# Designing a nanobody against HpaR

## The starting interface

The starting design is a nanobody that sits against a largely helical surface of HpaR, the homoprotocatechuate degradation operon regulator from Alphaproteobacteria. All structures and binding outcomes here come from computation, not measurement. Residues are numbered sequentially along each chain, not by an antibody scheme.

Target sequence: MSQTDRSHQPDRPAQPPIRRTSRSLPISLLRARETVMGPIREMLAESGINEQKWRVLRVLDEEGPMEQTALARRACLLLSSLTRILKTMEGEGLLLRTPDRADRRKSIVSVTEKGRNLIHTHLPQAEQIFQRLQARYGVEKMERLLDLLEELHGFDP

Starting nanobody: QVQLQESGGGSVQAGGSLRLSCVASGSTDSFARVDWYRQAPGKQRELVAGINRNGYTFYGDFVKGRFTISRDNAKNTVYLQMDSLKPEDTAVYYCAAVETLYLFFFRMYWGHGTQVTVSS

Predicted complex (target, then binder):
């Protein structure tokens, strides 16, 4: 009767299986983003605003009026998409577009009081969403994740 | 932790002026902006003025022209100069700092408030 510790060691595949998409960095980042965004989308839907409109308002609220092409870059939107969204938002009274005095082909976009109030109405709820996410995921784990994401963002590939 | 402390409130007659101060303990480098809010008894808190990190300022429609927000980064202080005060400006005034935590999340820091009373 013979029994060795080596007979109980886990086998290592000679040819590892194809890596699952759940271990792909771009796919993992996309999935994580979608998970975090769920509660935010629910908050916005209750007020009749979508993620793209929120991004536009947030940039203008934080940074002030700016030219439409710059706004597209800062809100991470294609310029054609932004043009359509701005027309809708102007009709809703959330922002204004005015010609640039120096170059009348350019539009300067600014947020209205209605647009600012929409942002400020949701600030406490947005903070609560973050606090719940942090509490459920774990404060220490969240901070480690954020540190790693900051490092990756600064990485020059 | 960031702490905000308001000062400069008090009583004044209509037409008078007050200058509110909001002093932050700690660095303000991460703040997207600093705002002043006010709340009268029985009313909801409302935005009075704000200043973002680029120096852009904005005001509620009914206070535009009478109030001026400014900041002194060396002192970590934001000011609200309030001129031509009216009895309806009577409220507790709060300083708030907004820290953006990635595009959709915020952390807010609130001061304790300072009372402004305007008598006719």

The binder's CDR3 loop supplies most of the hydrophobic contact. Its Phe104 and Phe105 lie against a patch that includes the target's Val36, Met37, Ile40, Trp54 and Phe130, while its Phe106 and Met108 meet the target's Leu123. CDR1, CDR2 and the framework face more polar ground, including the target's Asp61, Glu62, Arg116 and His120. Each mutant is made from the best design so far and compared with it.

## CDR3 and the neighboring loops

The first mutant has glycine in place of Tyr56 and proline in place of Phe106, and predicted affinity rises sharply. In CDR2, the tyrosine rests on the target's Gly64 and Pro65, whereas glycine has no steady partner. In CDR3, proline gives up the phenylalanine's contacts with the target's Trp54 and Arg58, keeps Leu123 and Ala126, and adds Glu127. The binder's Asp35 also gains a hydrogen bond to the target's His120. A compact, rigid proline may help the loop settle, but neither change can be credited alone. Both are carried forward.

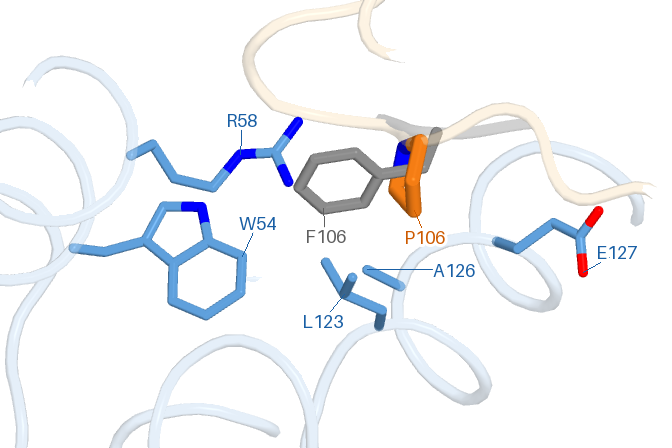
Proline in place of Phe106 near the target's Trp54, Arg58, Leu123, Ala126 and Glu127, with the old side chain gray, the new one orange and target residues blue. Throughout, dashed lines are the polar contacts of just the one model drawn; some don't hold up in repeat predictions, and the text doesn't count them.

Serine in place of Arg33, together with leucine in place of Met108, is favored by the calculation. The CDR1 arginine forms a salt bridge with the target's Asp61 but also lies near the like-charged Arg116; serine loses both interactions and only grazes His120. In CDR3, leucine preserves methionine's contacts with the target's Leu123 and Glu127 and adds Pro124. Relief of repulsion or a closer hydrophobic fit could explain the gain, and both changes stay.

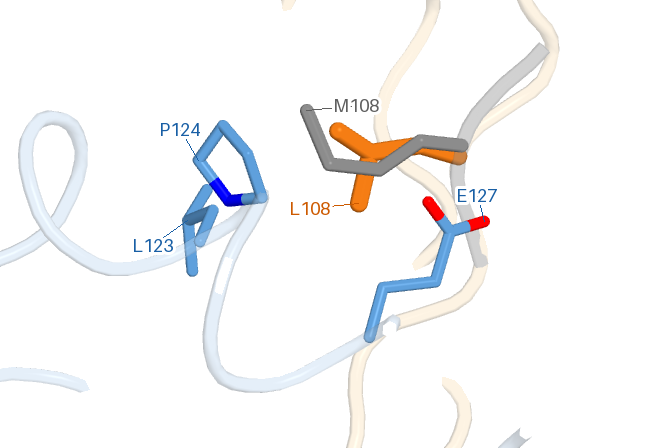
Leucine in place of Met108, with the target's Leu123, Pro124 and Glu127.

With lysine in place of Thr100 and isoleucine in place of Phe105, predicted affinity holds about steady. Lysine, like threonine, only brushes the target's Glu62 and forms no salt bridge. Isoleucine retains the target's Phe130 but loses Val36 and Ile40. The contacts do not explain why that loss costs so little, and neither change is kept.

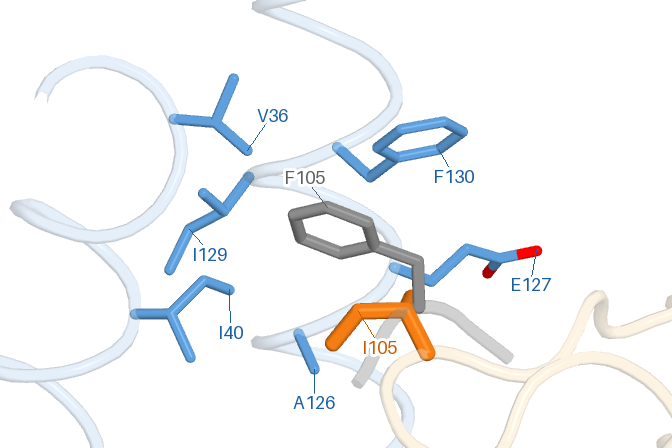
Isoleucine in place of Phe105, with target residues including Val36, Ile40 and Phe130.

Glycine in place of Leu101 is predicted to be helpful. By this stage the CDR3 leucine has no lasting contact with the target, while glycine makes a backbone hydrogen bond to the target's Glu62. Glycine allows backbone angles that other residues resist, which may let the loop turn toward this partner. It joins the best design so far.

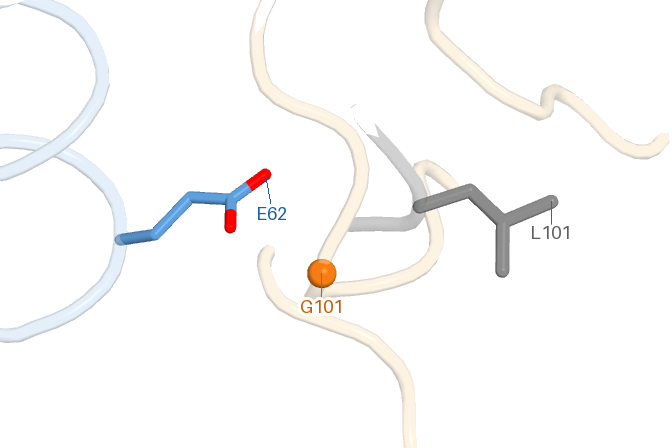
Glycine in place of Leu101, beside the target's Glu62.

## CDR2 and the patch around the target's His120 and Leu123

Isoleucine in place of Asn52 leaves predicted affinity essentially unchanged. This CDR2 asparagine makes only glancing contact with the target's Arg116, and isoleucine leans on it more fully. The added contact apparently brings little, so asparagine stays.

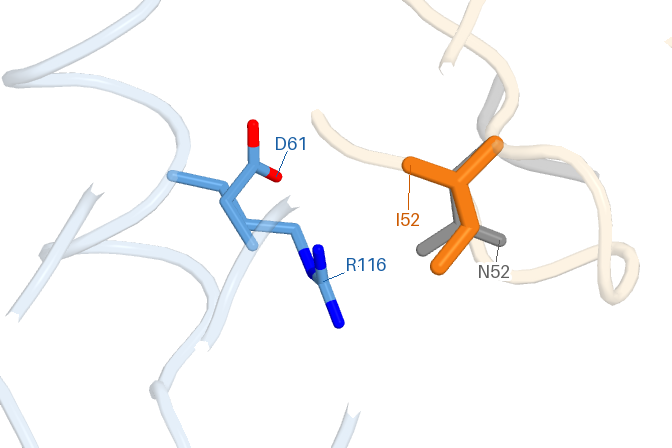
Isoleucine in place of Asn52, with the target's Asp61 and Arg116.

Arginine in place of Phe58, paired with tryptophan in place of Tyr102, is predicted to be harmless but no help. The CDR2 phenylalanine lies against the target's Arg116 and His120; arginine loses the former and adds a hydrogen bond to the latter. In CDR3, tryptophan keeps tyrosine's backbone hydrogen bond to the target's Arg58, although the binder's Leu103 loses its bond to that residue. Gains and losses may cancel, and the pair is set aside.

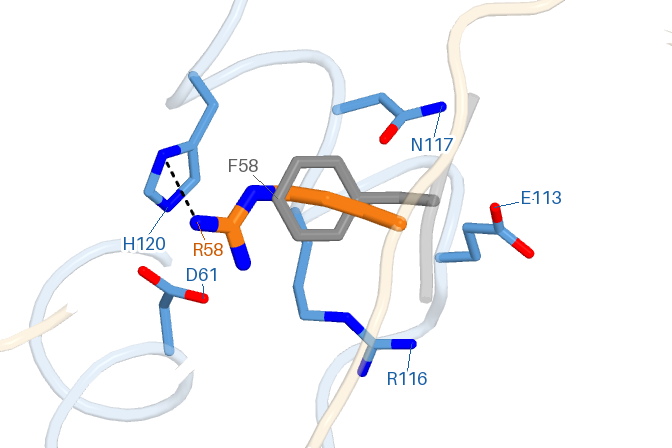
Arginine in place of Phe58, with target residues including Arg116, Asn117 and His120.

The calculation strongly disfavors phenylalanine in place of Pro106 combined with phenylalanine in place of Leu108. At 106, the ring again reaches the target's Trp54 and Arg58 and loses Glu127. At 108, it keeps leucine's contacts and adds the target's Pro124, which the binder's Trp110 no longer touches. Bulky rings may crowd this part of CDR3 despite touching more of the target, though the blame cannot be divided. Both changes are dropped.

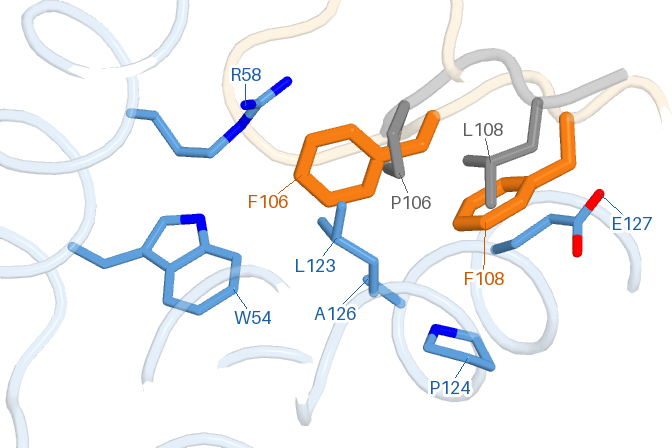
Phenylalanine in place of both Pro106 and Leu108, with the target's Trp54, Arg58, Leu123, Pro124, Ala126 and Glu127.

Methionine in place of Pro106 makes predicted affinity fall steeply. Proline nestles against the target's Leu123, Ala126 and Glu127, but the mutant cannot be placed reliably, so its contacts are unknown. Taken with the phenylalanine results, this suggests that the position needs proline's compactness or backbone restraint more than a large hydrophobic side chain. Proline remains.

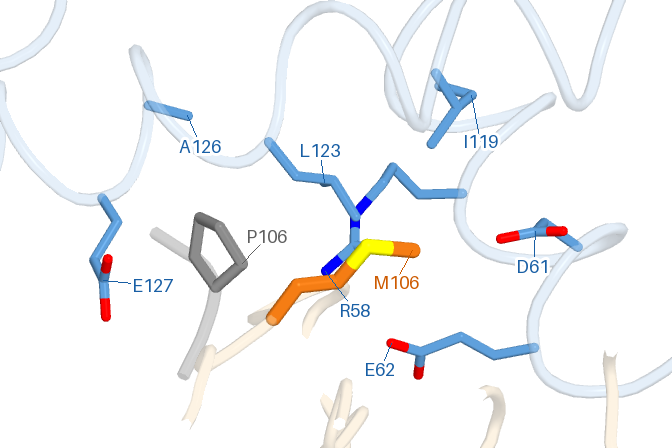
Methionine in place of Pro106, laid onto the earlier design's pose, with target residues including Arg58, Leu123, Ala126 and Glu127.

## CDR2 along the target's Arg116 and Asn117

With serine in place of Phe58, predicted affinity rises. Serine still touches the target's Arg116 and His120, and now meets Asn117 too. The binder's Asn52 also gains hydrogen bonds to the side chain and backbone of the target's Asp61. A small polar residue may let CDR2 sit more snugly on this polar surface. This mutant becomes the best design so far.

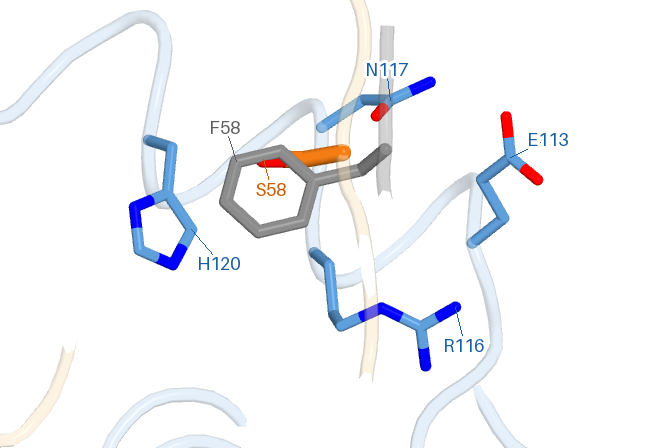
Serine in place of Phe58, with the target's Glu113, Arg116, Asn117 and His120.

The calculation is largely indifferent to alanine in place of Tyr59. Either residue hydrogen-bonds to the target's Asn117 through its backbone, which probably explains why the ring is dispensable. The change is not adopted.

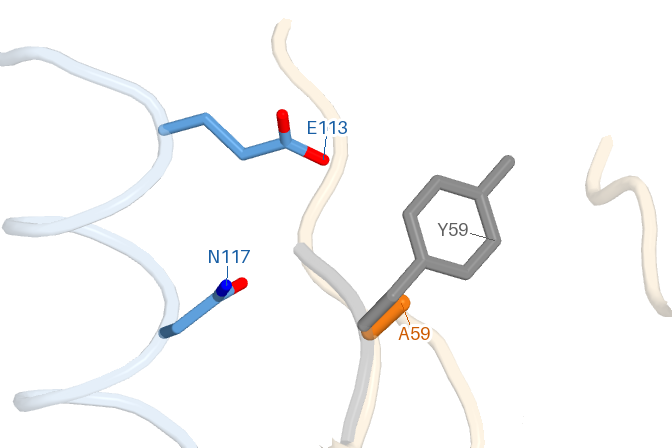
Alanine in place of Tyr59, with the target's Glu113 and Asn117.

Glutamate in place of Gly56 is predicted to be harmful. Glycine just skims the target's Arg116, and glutamate only grazes Arg116 and Pro65, without forming a salt bridge. The binder's Gly50 and Ser58 gain hydrogen bonds to that arginine, but its Thr57 loses one, and its Asn52 loses the bond to the target's Asp61 side chain. Adding a side chain seems to rearrange CDR2 unprofitably, so glycine is retained.

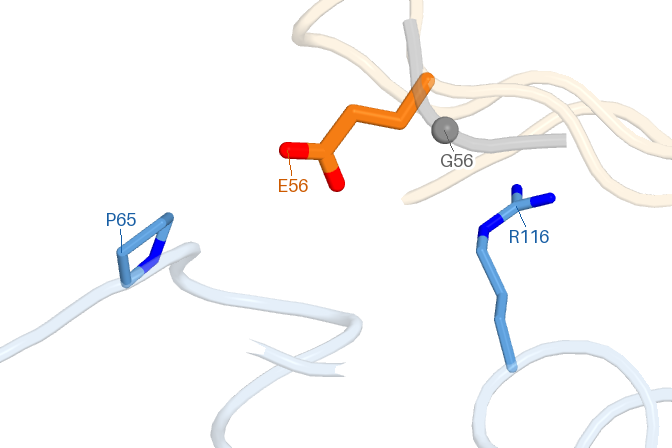
Glutamate in place of Gly56, with the target's Pro65 and Arg116.

Predicted affinity falls a long way with arginine in place of Ser58 and leucine in place of Tyr59. Arginine gains a hydrogen bond to the target's His120 but loses serine's contact with Asn117. Leucine keeps the backbone bond to the target's Asn117 and adds one to Glu113. Meanwhile, the binder's Asn52 loses its bond to the backbone of the target's Asp61. A long, positive side chain beside the target's Arg116 may undo the fit that serine allows, although leucine could contribute. Neither is kept.

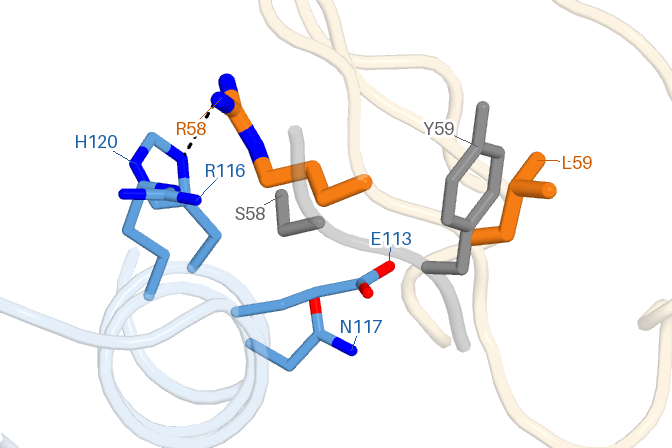
Arginine in place of Ser58 and leucine in place of Tyr59, with the target's Glu113, Arg116, Asn117 and His120.

## The loops around the target's Arg58 and Asp61

Tyrosine in place of Ala32, along with isoleucine in place of Val98, has little effect on predicted affinity. In CDR1, tyrosine keeps alanine's contact with the target's Glu62 and adds a hydrogen bond to Asp61. In CDR3, isoleucine rests on the target's Leu123 just as valine does. The contacts leave it unclear why the new bond brings no gain, and the best design so far stands.

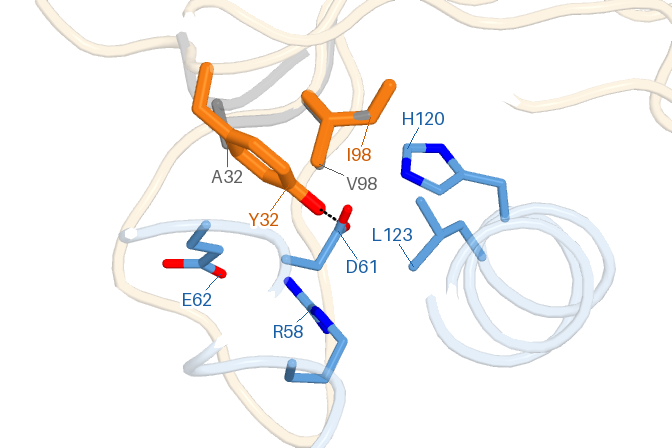
Tyrosine in place of Ala32 and isoleucine in place of Val98, with target residues including Asp61, Glu62 and Leu123.

Proline in place of Gly56 is heavily disfavored by the calculation. Glycine has only faint contact with the target's Arg116, and the mutant yields no trustworthy binding arrangement to compare. Since glutamate also fares worse here, the CDR2 turn may need glycine's flexibility or small size. The change is discarded.

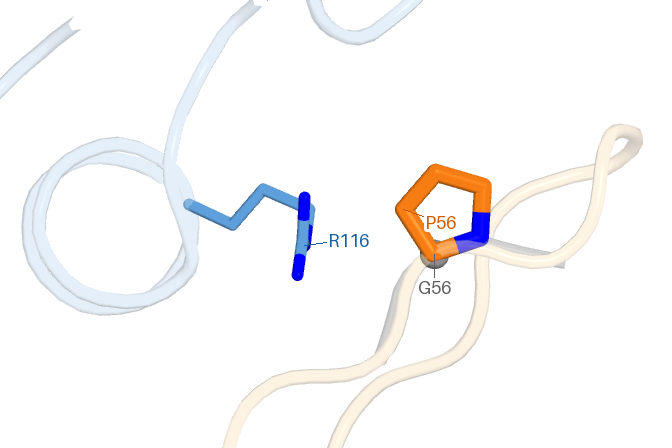
Proline in place of Gly56, laid onto the earlier design's pose, with the target's Arg116.

When the binder has tyrosine in place of Leu103, predicted affinity falls. Both residues make backbone hydrogen bonds to the target's Trp54 and Arg58, and tyrosine also touches Val59. These contacts do not account for the decline, and leucine stays.

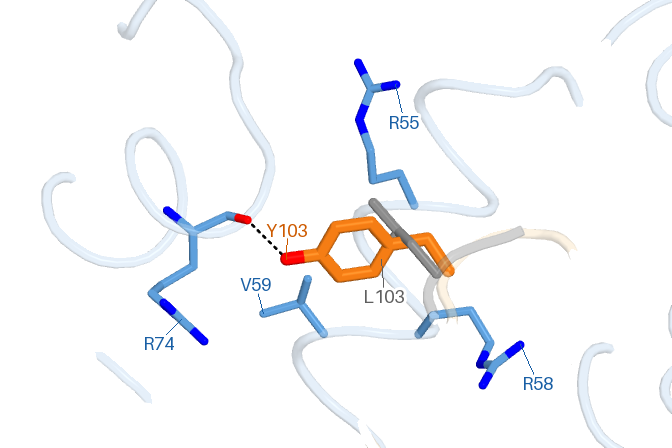
Tyrosine in place of Leu103, with the target's Arg55, Arg58, Val59 and Arg74.

Valine in place of Asn52, with histidine in place of Ser58, is predicted to be harmful. Valine cannot make asparagine's side-chain hydrogen bonds, and it leaves the target's Asp61 to rest on Arg116. Histidine gains a hydrogen bond to the target's His120 but loses Asn117. Either change could be responsible: isoleucine at 52 is tolerated earlier, but in a design where asparagine lacks the bonds to Asp61. The pair is not carried forward.

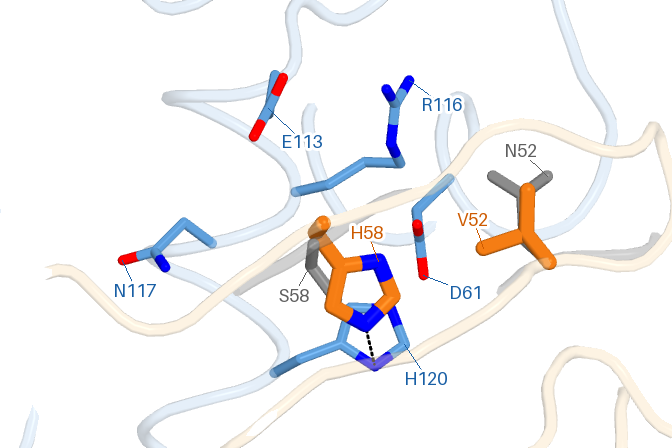
Valine in place of Asn52 and histidine in place of Ser58, with target residues including Asp61, Arg116, Asn117 and His120.

## The assembled complex

The best design overall carries Ser33, Gly56, Ser58, Gly101, Pro106 and Leu108. The calculation favors it strongly over the start and models its interface with confidence.

Final nanobody: QVQLQESGGGSVQAGGSLRLSCVASGSTDSFASVDWYRQAPGKQRELVAGINRNGGTSYGDFVKGRFTISRDNAKNTVYLQMDSLKPEDTAVYYCAAVETGYLFFPRLYWGHGTQVTVSS

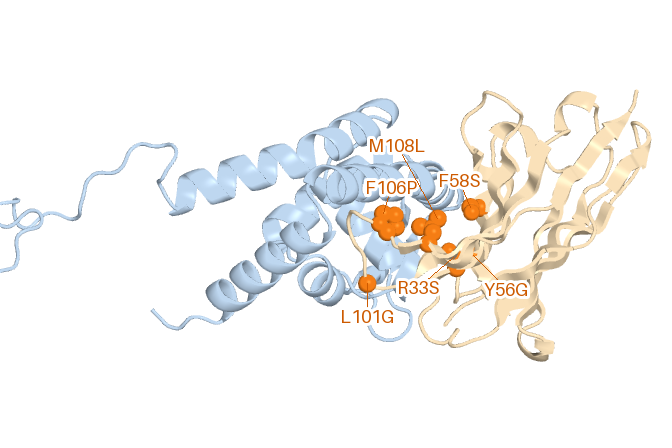
The whole final complex, with the target pale blue, the binder pale orange and the side chains that differ from the start as orange spheres.

## What the target wants from a binder

The predictions favor a hydrophobic CDR3 held by backbone hydrogen bonds. The binder's Phe104 covers the target's Met37 and Trp54, and its Phe105 covers Val36, Ile40 and Phe130, though isoleucine is tolerated at 105 in a paired change. Binder residues 101 to 103 bond through their backbones to the target's Glu62, Arg58 and Trp54, with glycine preferred over leucine at 101 and leucine over tyrosine at 103. Beside the target's Leu123 and Glu127, the favored combination is proline at 106 and leucine at 108.

On the polar side, the predictions favor small CDR2 residues, glycine at 56 and serine at 58, with Asn52 bonding to the target's Asp61. The binder's Asp35 and Tyr37 hold the target's His120, and position 59 appears to work mainly through its backbone.

The calculations argue against replacing the binder's Pro106 or Gly56, and against large side chains at 58. Extra contacts alone are a poor guide on this surface, where each favored mutant makes at least one side chain smaller.